Interviewer: The target is a glycosyl hydrolase-like 10 domain-containing protein from Roseburia sp. AM59-24XD.

Target sequence: MINKMVQTIYSTVKKQDEKLLFGISPAGNIEYAESLGCDLATWLSEDGYIDYIVPQIYWSDQYRMGRKVTSLYTNRLNKWVNLNKNNTSMYIGLATYRAGTYSSSDLGWRRKNNNLVSQIKKEKAAGCDGFVLFSSSYMYHSRAAKEMKNYRNYIR

Starting nanobody, numbered sequentially: QVQLVESGGGLVQPGGSLRLSCAASGFFDSISIMAWFRQAPGKEREGVSWLRFDSGSTTYVDSVKDRFTISRHNANNTVYLQMNMLKPEDTAIYYCAAFIIMKKVRIVHLSIYWGQGTQVTVSS

Predicted complex (target, then binder):
Amino acid sequence: MINKMVQTIYSTVKKQDEKLLFGISPAGNIEYAESLGCDLATWLSEDGYIDYIVPQIYWSDQYRMGRKVTSLYTNRLNKWVNLNKNNTSMYIGLATYRAGTYSSSDLGWRRKNNNLVSQIKKEKAAGCDGFVLFSSSYMYHSRAAKEMKNYRNYIR
Amino acid sequence: QVQLVESGGGLVQPGGSLRLSCAASGFFDSISIMAWFRQAPGKEREGVSWLRFDSGSTTYVDSVKDRFTISRHNANNTVYLQMNMLKPEDTAIYYCAAFIIMKKVRIVHLSIYWGQGTQVTVSS
């Protein structure tokens, strides 16, 4: 059902104006997004669904799963890139709101203040088309100050 | 952001009726489509019915046609699913979903929001 709705929206948008770009921001965990009815393999391998996609990859590369610390951002980024058979425009959603926060599972946001810079470098190296910061309201939050200073220095 | 709360589920005998409600808060005026989905144990989540807010147009999967009716109250933030002639096969968790389609200059973007679900059990 979601596939047919996505196709219907796509065709309607293109009938209105072929230059309009249609896209979606699914959860960055592919298996979870698919459990909610997002047929990502089809959308990223066949025409007629989307022009762009913004996976919400909201984890650091120091993510604890039990006793093991994993590079979860990089692992999920690579899964999305590998799934993208149709060269759909891919912009990586990044969790600005996590900067400076403490989490027992997601250790990178407290341990380092270069998470966003590292993530942007990796999506560029993987051939993605850019990034989207979620959300602009957190860019000036005092909790995020050190992270955002490094970000602003990098993009200058 | 949109928050959706389903209610009205319960236990009912075959042939009975239930009315599900989906109360929306947040960006209700931005919603383009409200839909009902269901998920039976061990099965994938499937669409049941949806309502277009721009036209009032309704759509149903074949298995529920003529038994279920999706509707909306014009003055409130609520969408309903009237379920009649219920069968054991209708036993599932029913989820409300809101589809927000935003157009900004040259971009059309789809956002999907889900409720937590309400259990419907059809059993003798």

Designer: Every structure and outcome here is a computational prediction, not a laboratory measurement.

Interviewer: The first candidate is Trp50Tyr in the binder's CDR2, where tryptophan rests against target Met5. What happens?

Designer: It is predicted to be harmless but brings no gain, so the starting design remains the baseline. Tyrosine also meets Met5, which suggests a smaller ring can do the same job.

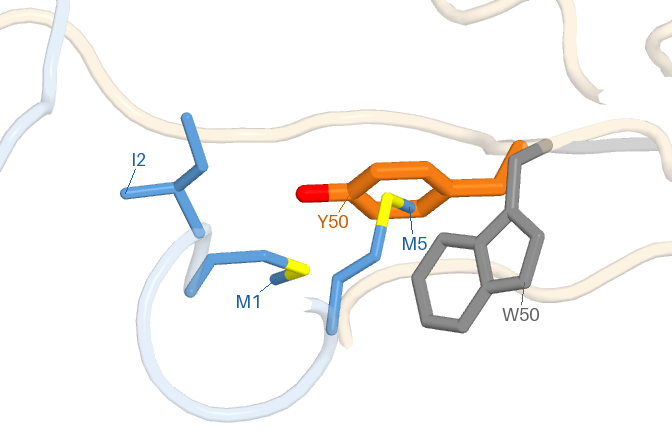
Trp50Tyr is shown near target Ile2 and Met5, with the old side chain gray, the new one orange and target residues blue. Here and below, any dashes link polar atoms that lie close in one sampled model; some don't hold up in repeat predictions, and the text doesn't count them.

Interviewer: What about Val105Gly, His109Ile and Ser111Phe in CDR3? Val105 grazes target Leu20, His109 hydrogen-bonds to target Gly23, Ser25 and Tyr52, and Ser111 has no lasting contact.

Designer: The modelled interface improves, and all three join the baseline. Ile109 lies against target Ser25 and Val54, Phe111 reaches target Ser25 and Phe134, and Gly105 still grazes Leu20. Added nonpolar packing may outweigh the lost hydrogen bonds, though no single mutation can take the credit.

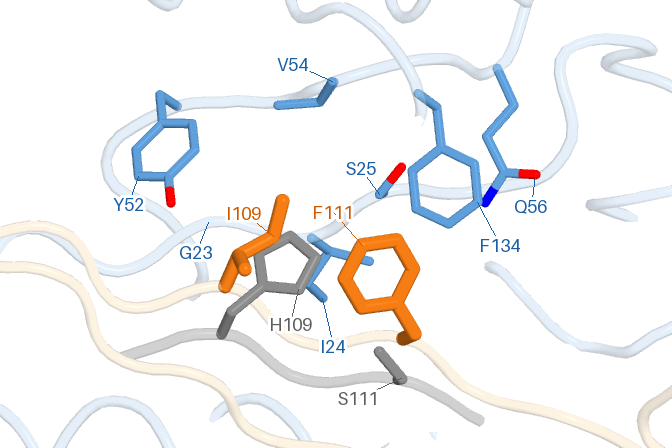
His109Ile and Ser111Phe are shown with target Ser25, Tyr52, Val54 and Phe134.

Interviewer: Now take Ile33Arg, Ile109Val and Phe111Leu. Ile33, in CDR1, brushes target Met5, while the other two cover target Ser25, Val54 and Phe134.

Designer: The combination is predicted to be very harmful. Arg33 finds no stable partner, Val109 shifts to target Ile24, and Leu111 keeps Ser25 but loses Phe134. The smaller CDR3 side chains probably cannot span this patch.

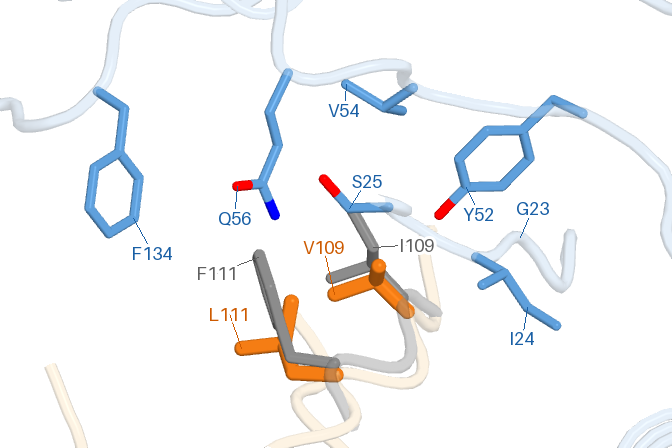
Ile109Val and Phe111Leu appear beside target Ile24, Ser25, Val54 and Phe134.

Interviewer: How do Val108Thr, Ile109Leu and Leu110Ile fare? Val108 sits against target Val13, Leu20 and Phe22, Ile109 against target Ser25 and Val54, and Leu110 against target Phe22 and Ile24.

Designer: The modelled interface deteriorates sharply. Backbone hydrogen bonds to the target strand survive and Leu109 spreads its contacts, but Thr108 loses valine's packing, and Ile110 trades target Ile24 for Ile9. A hydroxyl in a greasy site is one plausible cost, and branching nearer the backbone at 110 is another.

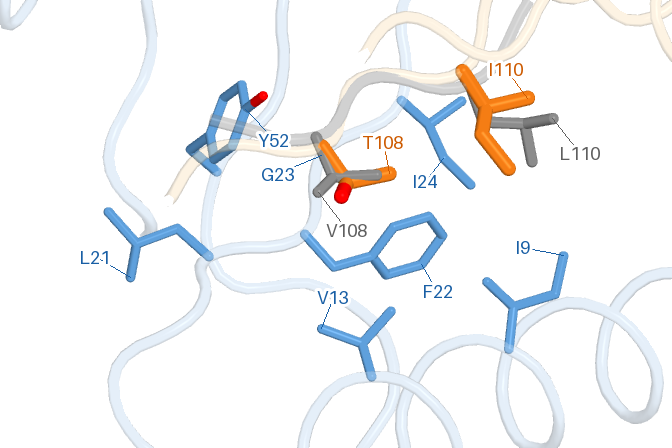
Val108Thr and Leu110Ile are drawn with target Ile9, Val13, Phe22 and Ile24.

Interviewer: And Phe99Met alone? This CDR3 ring leans on Met5 in the target's helix.

Designer: That is predicted to be harmful. Met99 still touches target Met5, but binder Trp50 no longer does. The rigid ring may organize this cluster better than a flexible chain can.

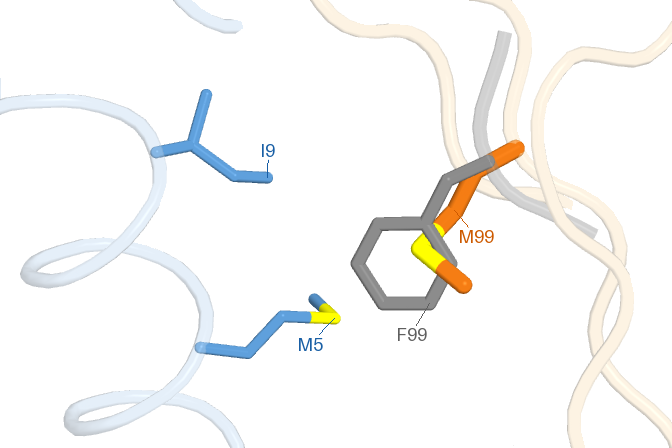
Phe99Met is shown with target Met5 and Ile9.

Interviewer: Next come Ile33Pro, Phe99Ser and Ile109Thr. Ile33 skims target Met5, Phe99 presses on it, and Ile109 meets target Ser25 and Val54.

Designer: Here the modelled interface deteriorates greatly. Pro33 gains packing against Met5, but Ser99 hardly reaches it, and Thr109 exchanges its packing for a hydrogen bond to target Tyr52. Small polar groups seem a poor replacement for the lost hydrophobic surface.

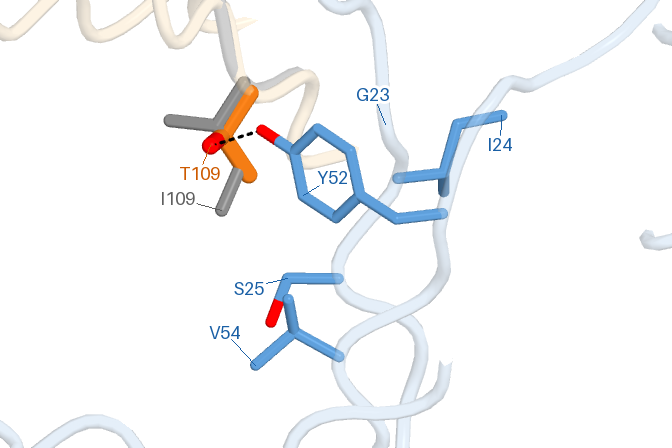
Ile109Thr appears with target Ser25, Tyr52 and Val54.

Interviewer: What do Ile33Phe and Leu110Phe do? Ile33 lies at the edge of target Met5, and Leu110 covers target Phe22 and Ile24.

Designer: The pair is predicted to be harmful. Phe33 settles on Met5, and Phe110 adds target Ile9 to leucine's contacts, while binder Trp50 loses Met5. Crowding is possible, but the contacts do not clearly explain the result.

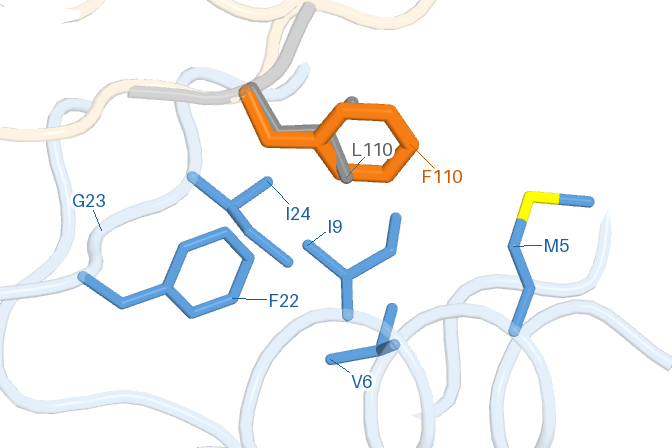
Leu110Phe is drawn among target Ile9, Phe22 and Ile24.

Interviewer: Consider Trp50His with Ile107Phe. Trp50 touches target Met5, and Ile107, in CDR3, touches target Leu21 and Tyr52.

Designer: Together they are predicted to be helpful, and both enter the baseline. Each new residue keeps the same partners. Phenylalanine may cover Leu21 and Tyr52 more fully, or histidine may fit more easily beside the helix, but their effects cannot be separated.

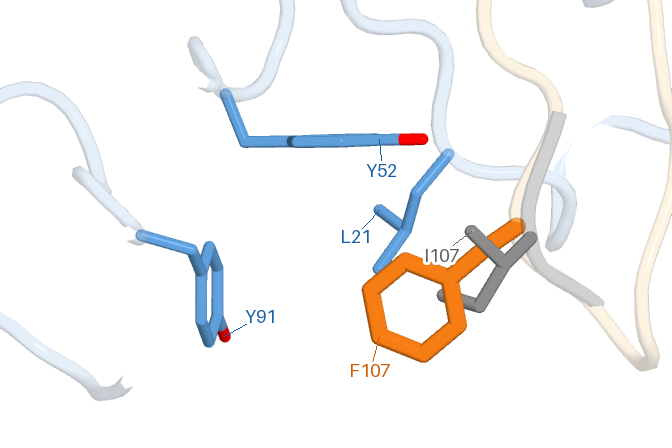
Ile107Phe is shown beside target Leu21, Tyr52 and Tyr91.

Interviewer: What follows from His50Phe and Ile101Gly? His50 contacts target Met5, and Ile101, in CDR3, contacts target Ile9.

Designer: The modelled interface deteriorates severely. Phe50 retains Met5, but Gly101 makes no steady contact, and binder Ile112 comes away from target Ile2. Glycine may leave a gap and loosen the loop, although Phe50 could share the blame.

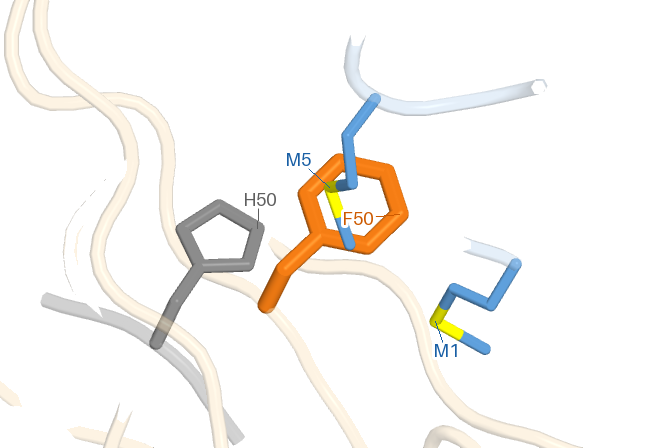
His50Phe appears next to target Met1 and Met5.

Interviewer: Another candidate combines Phe107Gly, Ile109Val and Phe111Leu. Phe107 rests on target Leu21 and Tyr52, Ile109 on target Ser25, Tyr52 and Val54, and Phe111 on target Ser25.

Designer: This set is predicted to be harmful. Gly107 only brushes its partners, Val109 again moves to target Ile24, and Leu111 stays on Ser25. Trimming these side chains probably leaves too much of the surface uncovered.

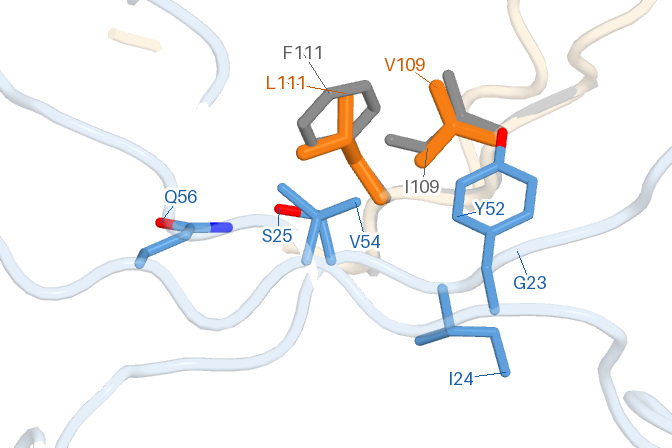
Ile109Val and Phe111Leu are shown with target Ile24, Ser25, Tyr52 and Val54.

Interviewer: And Ile109Gly with Ile112Val? Ile109 meets target Ser25, Tyr52 and Val54, while Ile112, further along CDR3, meets target Ile2.

Designer: They are predicted to be strongly harmful. Gly109 makes only glancing contact with target Gly23 and Tyr52, and Val112 scarcely reaches Ile2. Lost packing at both sites is the likely cause, perhaps compounded by a more flexible backbone.

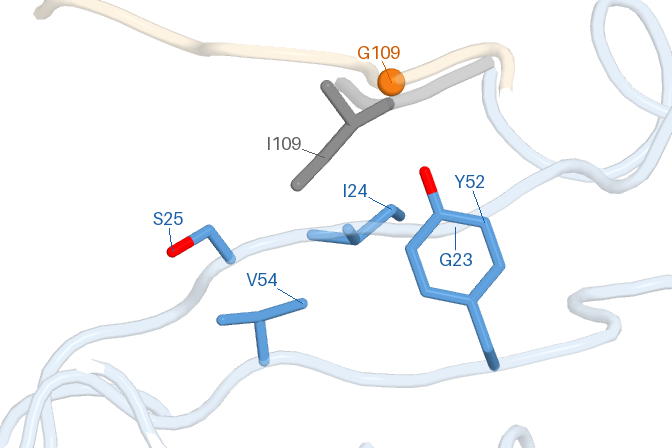
Ile109Gly is drawn with target Gly23, Ser25, Tyr52 and Val54.

Interviewer: How about Phe99Val alone, replacing the ring that lies on target Met5?

Designer: The modelled interface deteriorates. Val99 keeps contact with Met5, but binder His50 loses it. This echoes Phe99Met and suggests that the position needs the ring's size or shape as well as its hydrophobicity.

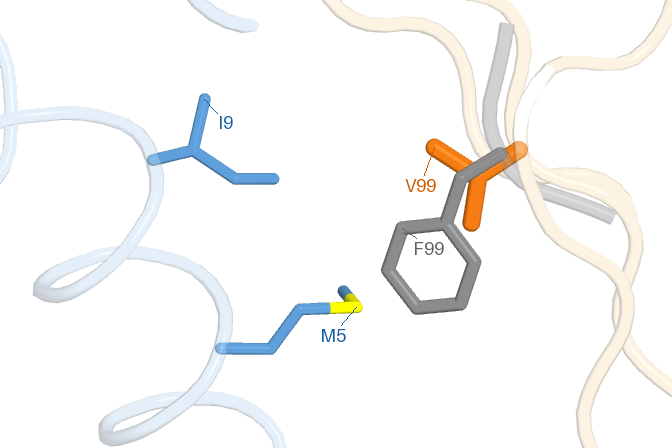
Phe99Val appears beside target Met5 and Ile9.

Interviewer: Then there are Gly105Arg and Ile109Leu. Gly105 skims target Leu20, and Ile109 covers target Ser25, Tyr52 and Val54.

Designer: These are predicted to be harmless, with no real gain, so the baseline stands. Arg105 also just skims Leu20, while Leu109 keeps isoleucine's partners and adds target Gly23 and Ile24. Position 105 seems tolerant, and leucine appears long enough to serve at 109.

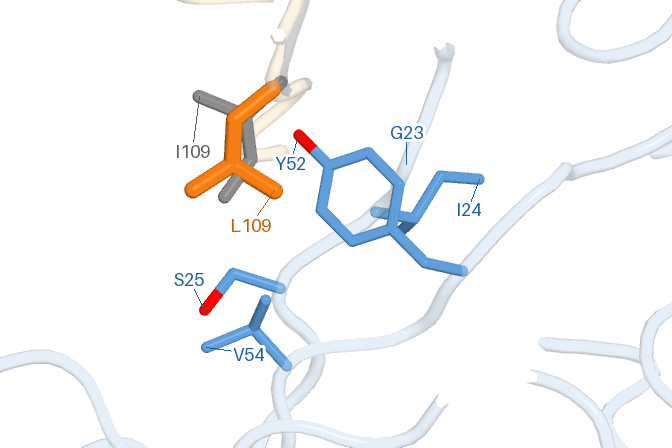
Ile109Leu is shown with target Gly23, Ile24, Ser25, Tyr52 and Val54.

Interviewer: What of Ile33Trp, Phe107Trp and Leu110Ile? Ile33 now sits against target Met5, Phe107 against target Leu21 and Tyr52, and Leu110 against target Ile9, Phe22 and Ile24.

Designer: The modelled interface deteriorates steeply, despite new contacts such as Trp107 with target Tyr91. Trp33 only grazes the helix, Ile110 loses Ile24, and binder His50, Ile101 and Ile112 all lose their helix packing. The bulky rings may shift the binder away from that surface.

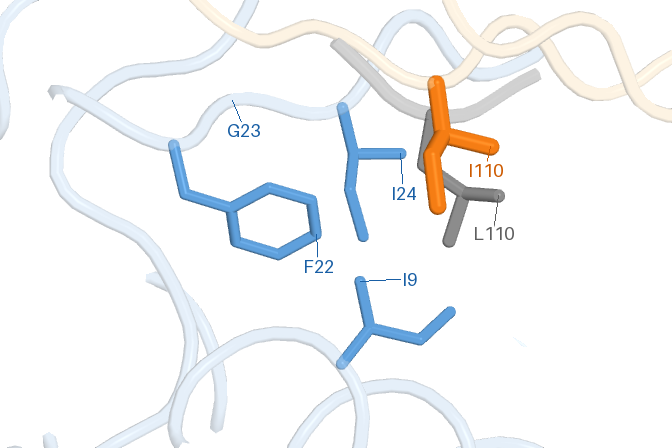
Leu110Ile is drawn near target Ile9, Phe22 and Ile24.

Interviewer: And Ser32Ala in CDR1, where serine has no lasting contact with the target?

Designer: It is predicted to be helpful and becomes part of the baseline. Ala32 and binder Ile33 now meet target Ile9, as binder Ile101 eases off it. Binder Phe37 gains target Met5, and binder Arg52 gains target Thr8. Removing the hydroxyl probably lets CDR1 settle against the helix's nonpolar face.

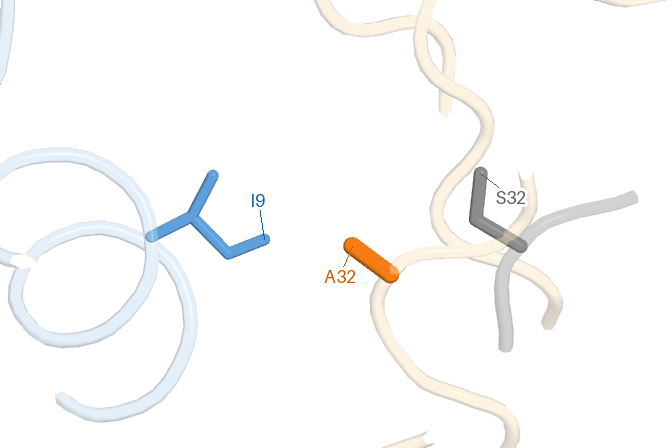
Ser32Ala is shown beside target Ile9.

Interviewer: Now take Ile101Arg, Ile109Pro and Phe111His. Ile101 brushes target Ile9 and Phe22, Ile109 touches target Ser25 and Val54, and Phe111 touches target Ser25 and Phe134.

Designer: That candidate is predicted to be highly harmful. Arg101 has no stable partner, Pro109 lies on target Tyr52 instead, and His111 loses Phe134. Binder Ala32, Ile33 and Arg52 also lose helix contacts. Charge near a nonpolar patch and proline within a paired strand are both plausible causes.

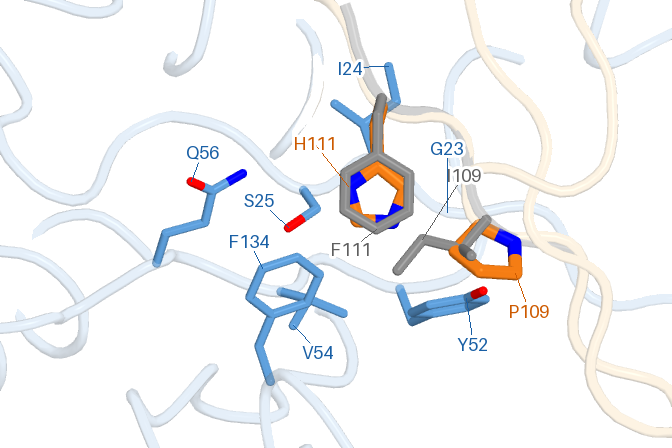
Ile109Pro and Phe111His appear with target Ser25, Tyr52, Val54 and Phe134.

Interviewer: What happens with His50Met and Asp54Asn in CDR2? His50 leans on target Met5, and Asp54 lightly touches target Thr12.

Designer: The modelled interface deteriorates by a wide margin. Met50 holds on to Met5, but Asn54 has no steady contact, and binder Ala32 and Arg52 lose target Ile9 and Thr8, respectively. Either mutation might disturb how the loops sit on the helix.

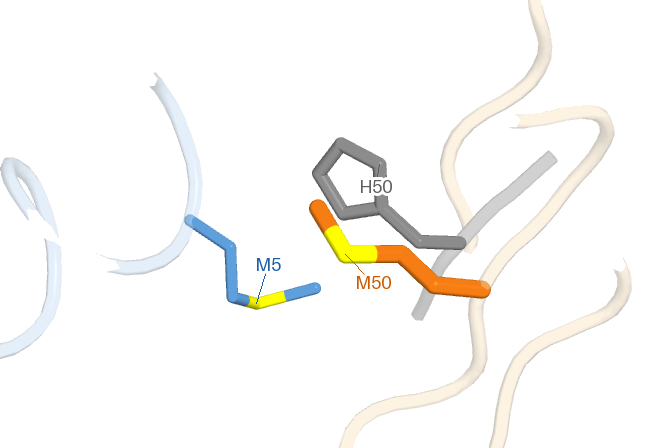
His50Met is drawn next to target Met5.

Interviewer: Which design comes out best overall?

Designer: The one carrying Ser32Ala, Trp50His, Val105Gly, Ile107Phe, His109Ile and Ser111Phe. Its modelled interface improves greatly on the starting one and is predicted with confidence.

Final sequence: QVQLVESGGGLVQPGGSLRLSCAASGFFDSIAIMAWFRQAPGKEREGVSHLRFDSGSTTYVDSVKDRFTISRHNANNTVYLQMNMLKPEDTAIYYCAAFIIMKKGRFVILFIYWGQGTQVTVSS

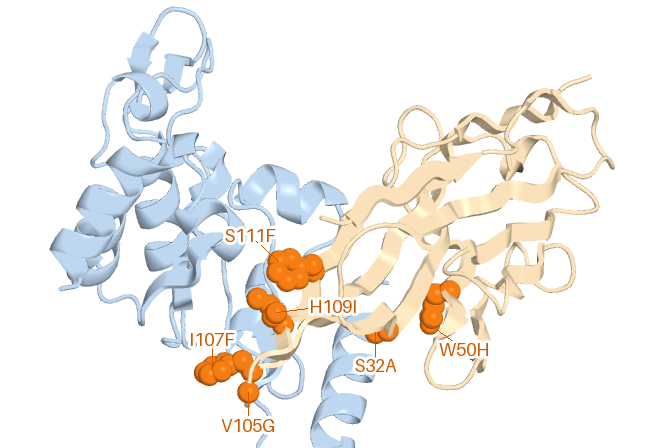
The whole final complex shows the target in pale blue and the binder in pale orange, with side chains that differ from the start as orange spheres.

Interviewer: So what does this target want from a binder?

Designer: The predictions favor a CDR3 that pairs, backbone to backbone, with target Leu21, Gly23 and Ser25, through binder residues 106, 108 and 110. Well-sized hydrophobic side chains line that strand. On one side, binder Val108 meets target Val13, Leu20 and Phe22, and binder Leu110 meets target Ile9, Phe22 and Ile24. On the other, the favored set is phenylalanine at 107 over target Leu21 and Tyr52, isoleucine or leucine at 109 reaching target Val54, and phenylalanine at 111 reaching target Phe134.

They also favor a snug, largely nonpolar cover for target Ile2, Met5 and Ile9 on the helix. The binder supplies it with a small Ala32, an aliphatic Ile33 and rings at 37, 50 and especially 99, while its framework Trp114 rests on target Leu36.

The predictions argue against swapping binder Phe99 for a non-aromatic side chain. Less certainly, because the mutations come in groups, they disfavor glycine at 101, 107 or 109, threonine at 108 or 109, valine or proline at 109, arginine at 33 or 101, large rings at 33, and isoleucine or phenylalanine at 110. Extra contacts alone are not enough: the favored designs fit the strand and the helix at the same time.